The nanobody covered a mostly helical surface of the bacterial Clp protease adapter ClpS, where methionine and valine side chains lay among glutamates and other polar residues. All structures were computed, not measured, so every effect on binding is a prediction drawn from those models.

Target sequence: MSTEVLEKRSTSTVRKPAPRYRVLLHNDDFNTMEYVVQTLMKAVAGMTQPQAVNIMMEAHTNGVALVITCALEPAEFYCETLKNHGLSSTIEPDE

Starting nanobody: DVQLVESGGGLVQPGGSLRLSCAASESISSIPLMAWYRQGPGEQRELVAVIIDEETTGYADSVKGRFTISRDNAKNMVYLLMSNLRPEDTAVYYCNRNPRGPWGQGTQVTVSS

Predicted complex (target, then binder):
């Protein structure tokens, strides 16, 4: 039986959640692809190897890839962590 | 260090298939990531596919669903199976693990309409 309906508590009059930011990884012409993958997995909690590979591929092929979307303070932390490991990263508002 | 020799290229019609091979001069079992790149006429070399160990792969959007990368560590081989080829896939294909080189001779794939 798969007729169970999970009701979501999505109805709300609350205006907006806190602004979100996108953490971006830019193309890397210097570091090895293995290093980029491993660094993403270490920097972002819960990131799997397949996710990190896809992010690395997008950055390489499209020039930039989305790493994660989160609140400003965590986004700044991720961006600085990536930069401290020699990767090219920026943040921008998620709009 | 590791010498990589690409082979298996050729002339095919659109919609055709080719399997590229990359033979390594020494064991690749300790090399976590292997990749295929390509360089079209007048273009920069671009990453096409990657494989970590024998299970995790990644592909450029332009080839996703048409190309399959695999590796055989026992034979020191990396493969790229290319299906449903298009004229824009025309390029010299290289295998490598280091985006800065060194690069082998590559193998030419020409898809002519």
């Amino acid at each position: 039986m798969s007729t169970e309906v999970l009701e979501k508590r999505s109805t709300s009059t609350v205006r907006k959640p806190a602004p979100r930011y996108r953490v971006l990884l830019h193309n890397d012409d210097f570091n090895t692809m293995e290093y980029v993958v491993q660094t993403l997995m270490k920097a972002v909690a819960g990131m799997t190897q397949p996710q990190a590979v896809n992010i690395m591929m997008e950055a390489h092929t499209n020039g930039v890839a989305l790493v994660i979307t989160c609140a400003l303070e965590p986004a700044e932390f991720y961006c600085e962590t990536l930069k401290n490991h020699g990767l090219s990263s920026t943040i921008e508002p998620d709009e | 260090d590791v010498q990589l020799v690409e082979s298996g290229g050729g002339l095919v019609q659109p919609g055709g298939s080719l399997r590229l091979s990359c033979a390594a001069s020494e064991s690749i079992s300790s090399i976590p990531l292997m990749a295929w790149y390509r360089q079209g006429p007048g273009e920069q070399r671009e990453l096409v596919a990657v494989i970590i160990d024998e299970e995790t792969t990644g592909y450029a959007d332009s080839v996703k669903g048409r190309f399959t990368i695999s590796r055989d560590n026992a034979k020191n081989m990396v493969y790229l199976l290319m299906s449903n080829l298009r004229p824009e896939d025309t390029a010299v294909y290289y295998c490598n693990r280091n985006p800065r080189g060194p690069w082998g001779q590559g193998t030419q794939v020409t898809v002519s309409s």

Residues are numbered sequentially along each chain, not by an antibody scheme. At the start, binder Leu33, Leu47, Val50 and Ile52 covered a hydrophobic patch formed by target Met33, Val37, Val53, Met56 and Met57, while binder Thr56 hydrogen-bonded to target Gln49. All mutations were in the binder.

## Variant 1

Gly58Tyr, in CDR2, caused a large predicted loss of affinity relative to the starting design. The glycine had only grazed target Val53 and Met57, and with tyrosine the nanobody could not be placed reliably. An aromatic ring probably needed more room than this close approach to the helix allowed.

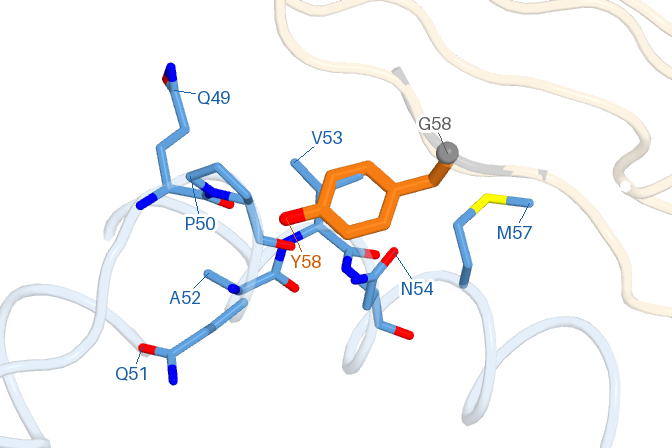
Gly58Tyr laid onto the earlier design's pose, with the old residue gray, the new one orange and target residues, including Val53, Asn54 and Met57, blue. Here and below, any dashes link polar atoms that lie close in one sampled model; the discussion ignores those that don't recur across predictions.

## Variant 2

With Leu33Tyr, in CDR1, predicted affinity was lower than at the start. Like leucine, tyrosine lay against target Met33 and Glu34. Binder Ala35 gained contact with target Met33, but binder Ile52 lost target Val37, suggesting that the larger ring shifted the neighboring hydrophobic packing.

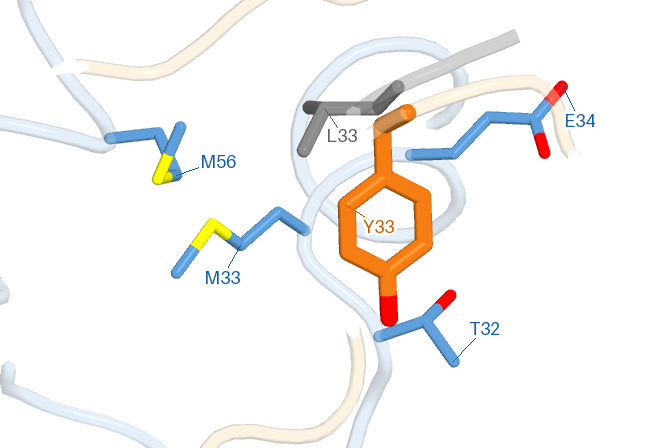
Leu33Tyr beside target Thr32, Met33, Glu34 and Met56.

## Variant 3

Leu33Val + Tyr59His gave much lower predicted affinity than the starting design. Leucine had rested on target Met33 and Glu34, whereas the CDR2 tyrosine scarcely reached target Met57. Valine may have been too short to replace leucine, but no dependable model of the complex emerged, and neither mutation was tested alone.

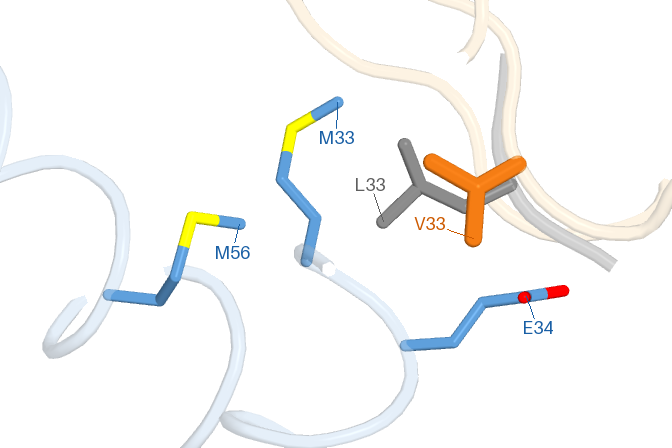
Leu33Val with target Met33, Glu34 and Met56.

## Variant 4

Asp53Glu left predicted affinity essentially unchanged, and the starting design was retained. This CDR2 aspartate had only brushed target Gln49, and glutamate kept the same charge while making no lasting contact.

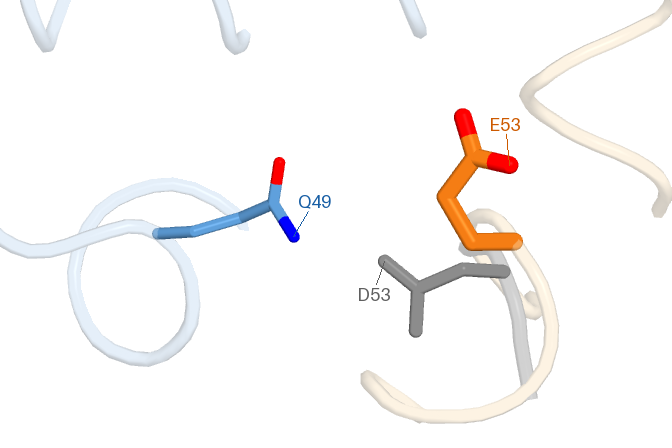
Asp53Glu near target Gln49.

## Variant 5

Glu54Asp + Arg100Asn produced a predicted gain and became the best design so far. Neither acid at CDR2 position 54 engaged the target consistently. In CDR3, arginine had lain against target Phe30, while asparagine only skimmed target Asp29. These contacts did not explain the gain.

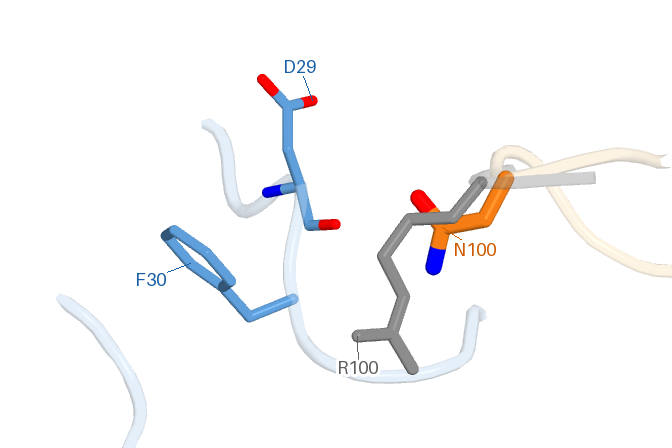
Arg100Asn with target Asp29 and Phe30.

## Variant 6

Adding Pro32Gly + Val50Leu + Arg97Lys to variant 5 led to a large predicted loss, with no reliable binding pose. The proline and arginine had made only marginal contact with target Glu34, but the valine had nestled among target Met33, Met56 and Met57. Leucine may have crowded those methionines, or glycine may have loosened CDR1; the effects were not separated.

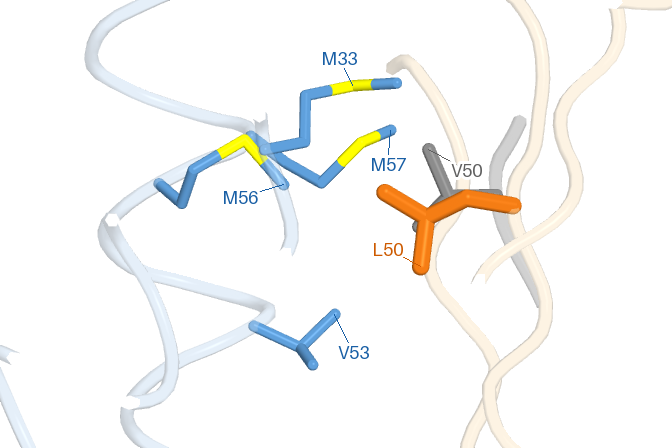
Val50Leu among target Met33, Val53, Met56 and Met57.

## Variant 7

Pro32Tyr + Ile52Val + Gly58Ala had much higher predicted affinity than variant 5, and all three mutations were carried forward. Where proline had hardly met target Glu34, tyrosine lay across target Glu34, Val37 and Gln49 and hydrogen-bonded to the glutamine. Valine kept isoleucine's contacts with target Gln49 and Val53 but gave up Val37, and the alanine methyl settled against target Met57, which glycine had only grazed.

Binder Asp54 also formed a hydrogen bond to target Gln49 as binder Thr56 lost its own, and binder Leu33 left target Glu34. The tyrosine's broad contact and the alanine's close fit were both plausible contributors, although neither was isolated.

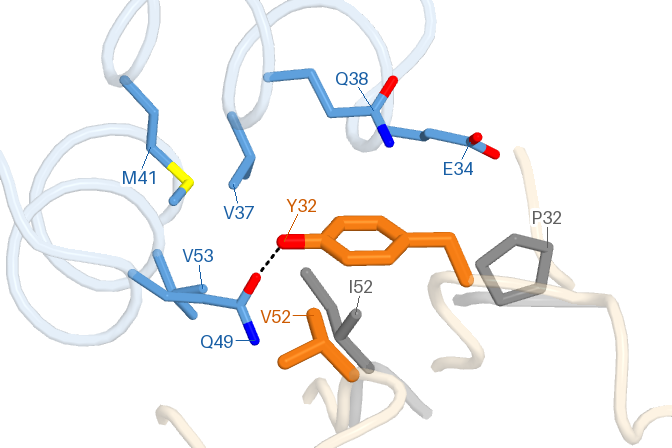
Ile52Val + Pro32Tyr with target Glu34, Val37, Gln49 and Val53.

## Variant 8

Tyr32Val + Pro99Gly brought a predicted loss against variant 7. Valine retained only target Glu34, giving up Val37 and the hydrogen bond to Gln49. Glycine removed the CDR3 proline's contact with target His60. A new contact between binder Asn98 and target Thr32 apparently did not make up for the two smaller residues.

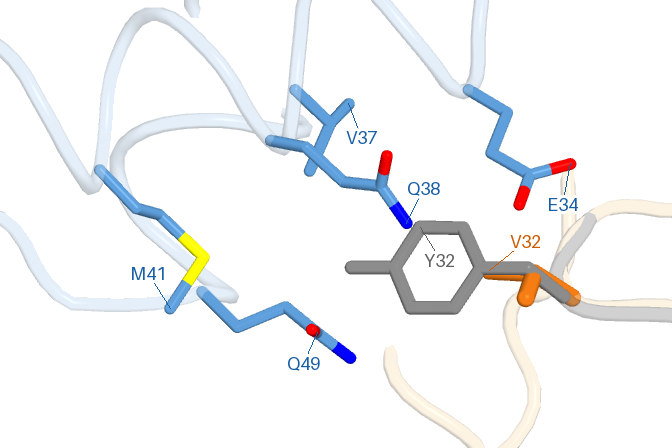
Tyr32Val facing target Glu34, Val37 and Gln49.

## Variant 9

For Tyr32Leu + Asp53Asn + Asp54Val, predicted affinity was lower than for variant 7. Leucine touched target Glu34 and Gln38 but could not replace tyrosine's hydrogen bond to Gln49. Asparagine preserved the bond from binder position 53 to that glutamine, whereas valine abolished the one from position 54. Although binder Thr56 regained its bond, losing the other polar partners may have mattered more.

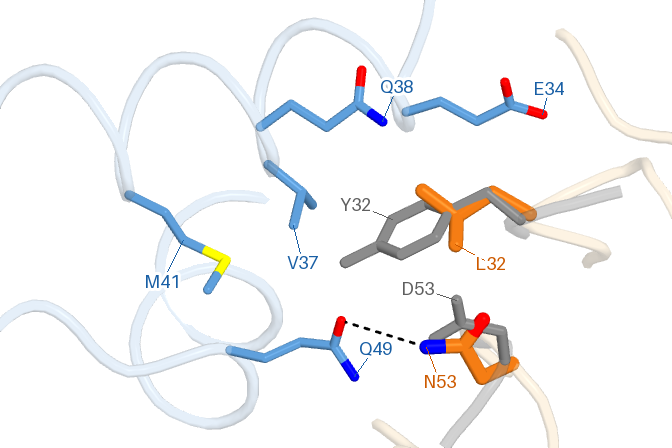
Tyr32Leu + Asp53Asn near target Glu34, Gln38 and Gln49.

## Variant 10

Tyr32Arg + Leu33Thr + Asp54Glu also lowered predicted affinity relative to variant 7. Arginine formed a salt bridge with target Glu34 and hydrogen-bonded to Gln49, but lacked tyrosine's packing against Val37 and Gln49. Threonine stayed on target Met33 and added a hydrogen bond to Glu34, while the new glutamate lost aspartate's bond to target Gln49. The added polar contacts perhaps counted for little because they replaced interactions with water.

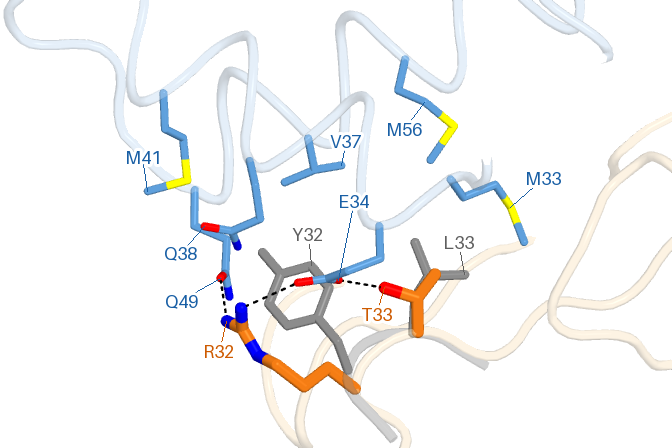
Tyr32Arg + Leu33Thr with target Met33, Glu34, Val37 and Gln49.

## Variant 11

Asp53Thr + Tyr59Trp + Pro99Leu resulted in a predicted loss, leaving variant 7 the best design so far. Threonine dropped aspartate's hydrogen bond to target Gln49, and leucine lost proline's contact with target His60. Tryptophan, like tyrosine, barely reached target Met57, and binder Val52 came away from target Val53. Any of the lost contacts could have contributed.

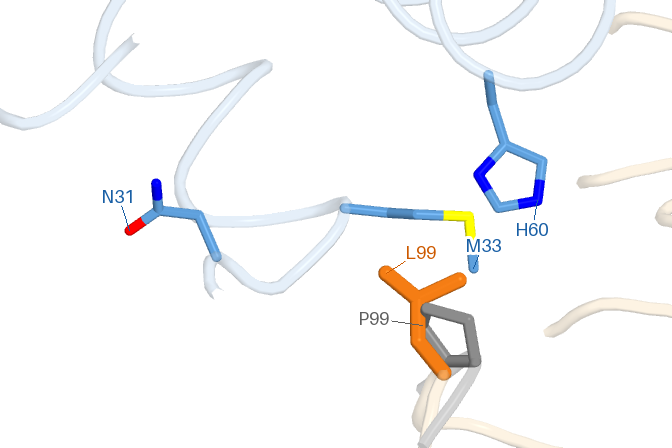
Pro99Leu beside target Asn31, Met33 and His60.

## Variant 12

Asn98Asp alone yielded a predicted gain over variant 7 and was carried forward. The CDR3 asparagine had only skimmed target Thr32. Aspartate packed against target Thr32 and Met33 and hydrogen-bonded to the backbone of Met33 and Glu34. These residues begin a helix, where free backbone NH groups generally suit a carboxylate, so helix capping was a likely explanation.

Elsewhere, binder Ala58, Asp61 and Pro99 gained contacts with target Asn54, Asn62 and Thr32, respectively, while binder Val50 lost target Met56.

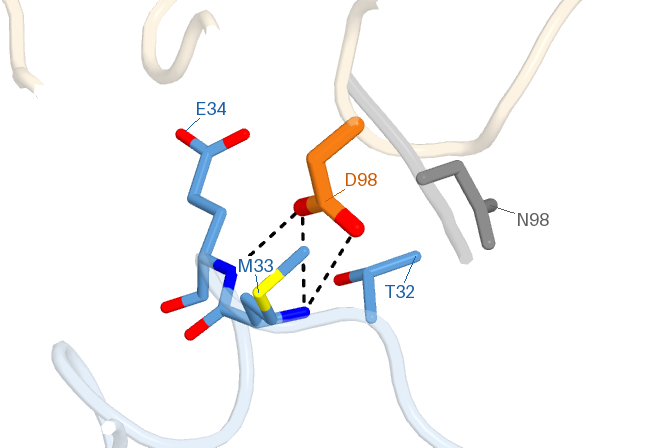
Asn98Asp with target Thr32, Met33 and Glu34.

## Variant 13

With Ala58Ile, predicted affinity fell far below that of variant 12. Isoleucine touched the same target residues as alanine: Val53, Asn54 and Met57. However, binder Val50 shifted from target Met57 to Val53 and Met56. In the binder framework, Asp61 lost its hydrogen bond to target Asn62, and Lys64 its salt bridge to target Glu58. The branched side chain probably wedged the surfaces out of alignment, consistent with the result for tyrosine here.

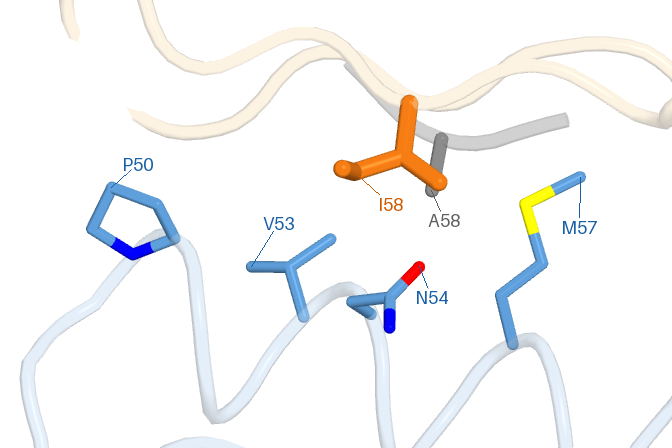
Ala58Ile against target Pro50, Val53, Asn54 and Met57.

## Variant 14

Asp53Leu + Ala58Ser + Asp98Val showed a large predicted loss against variant 12. Leucine gave up only a faint contact with target Gln49. Serine hydrogen-bonded to target Asn54 and kept Met57 but lost Val53, and the framework salt bridge disappeared. Valine could not reproduce aspartate's bonds to the backbone of target Met33 and Glu34, a plausible cost that was not isolated from the others.

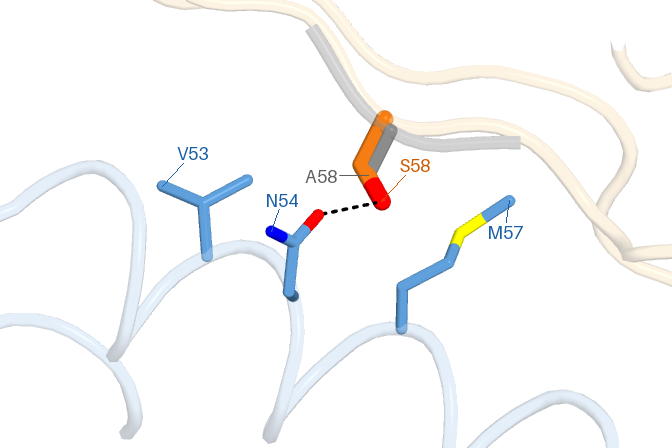
Ala58Ser beside target Val53, Asn54 and Met57.

## Variant 15

After Tyr32Leu + Thr56Asn, predicted affinity was much lower than for variant 12. Leucine kept target Glu34 but lost Gln49. Asparagine hydrogen-bonded to that glutamine and stayed on target Pro50, yet lacked threonine's contact with Val53. Binder Val52 and Ala58 also left target Val53, so uncovering this hydrophobic residue may have outweighed new packing by binder Leu33 and Ala35.

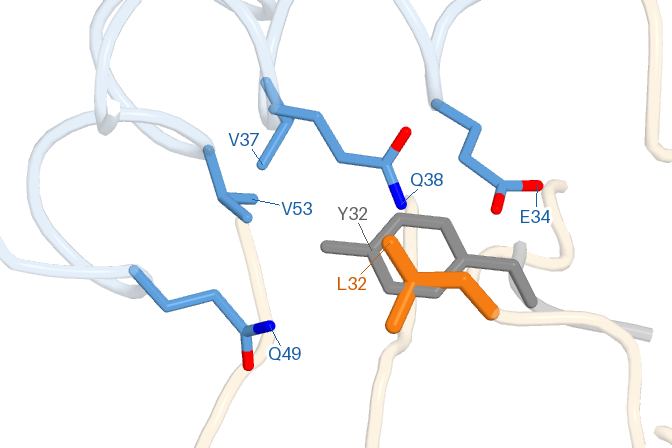
Tyr32Leu with target Glu34, Val37, Gln49 and Val53.

## Variant 16

Tyr32Ser + Val52Tyr incurred a large predicted loss relative to variant 12. Serine hydrogen-bonded to target Glu34 but did not reach Gln49. The new tyrosine extended valine's contact with target Val53 to Val37 and Gln49, without restoring the lost hydrogen bond, and binder Lys64 no longer paired with target Glu58. A ring in CDR2 apparently could not stand in for the one in CDR1.

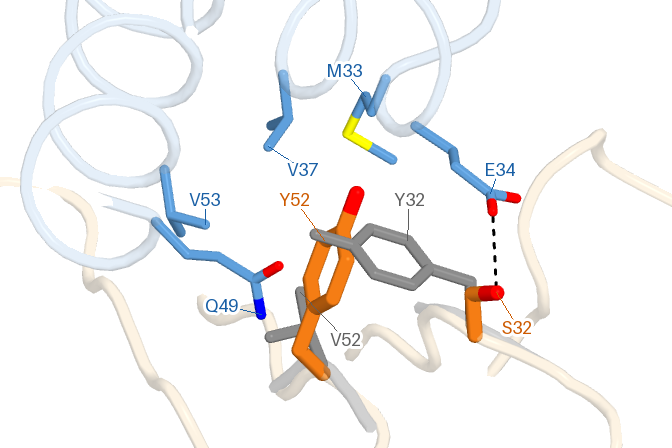
Val52Tyr + Tyr32Ser near target Glu34, Val37, Gln49 and Val53.

## Final design

Variant 12 was the best design overall, with much higher predicted affinity than the start and a confidently modeled interface. It carried Pro32Tyr + Ile52Val + Glu54Asp + Gly58Ala + Asn98Asp + Arg100Asn.

Final sequence: DVQLVESGGGLVQPGGSLRLSCAASESISSIYLMAWYRQGPGEQRELVAVIVDDETTAYADSVKGRFTISRDNAKNMVYLLMSNLRPEDTAVYYCNRDPNGPWGQGTQVTVSS

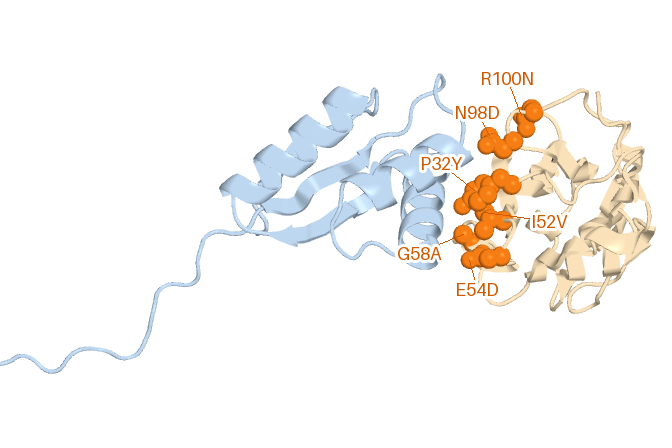
The whole final complex, with the target pale blue, the binder pale orange and side chains that differ from the start as orange spheres.

## What the target favored

The predictions favored a close fit over target Met33, Val53 and Met57, supplied by binder Leu33, Leu47, Val50, Val52, Thr56 and a small alanine at position 58. Around this core, they favored aspartate at binder position 98, bonded to the backbone of target Met33 and Glu34, the only gain traced to a single mutation. Tyrosine at binder position 32 combined packing with a hydrogen bond to target Gln49; every variant replacing it fared worse, though each carried other mutations. Binder Asp54, Asp61, Lys64 and Pro99 completed the rim.

The clearest changes to avoid were bulky side chains at binder position 58 and tyrosine at position 33. Variants enlarging binder Val50 or Val52, or replacing Pro99, also lost predicted affinity, although these changes were only tested in combination. New hydrogen bonds or salt bridges did not by themselves ensure a predicted gain when existing packing was given up.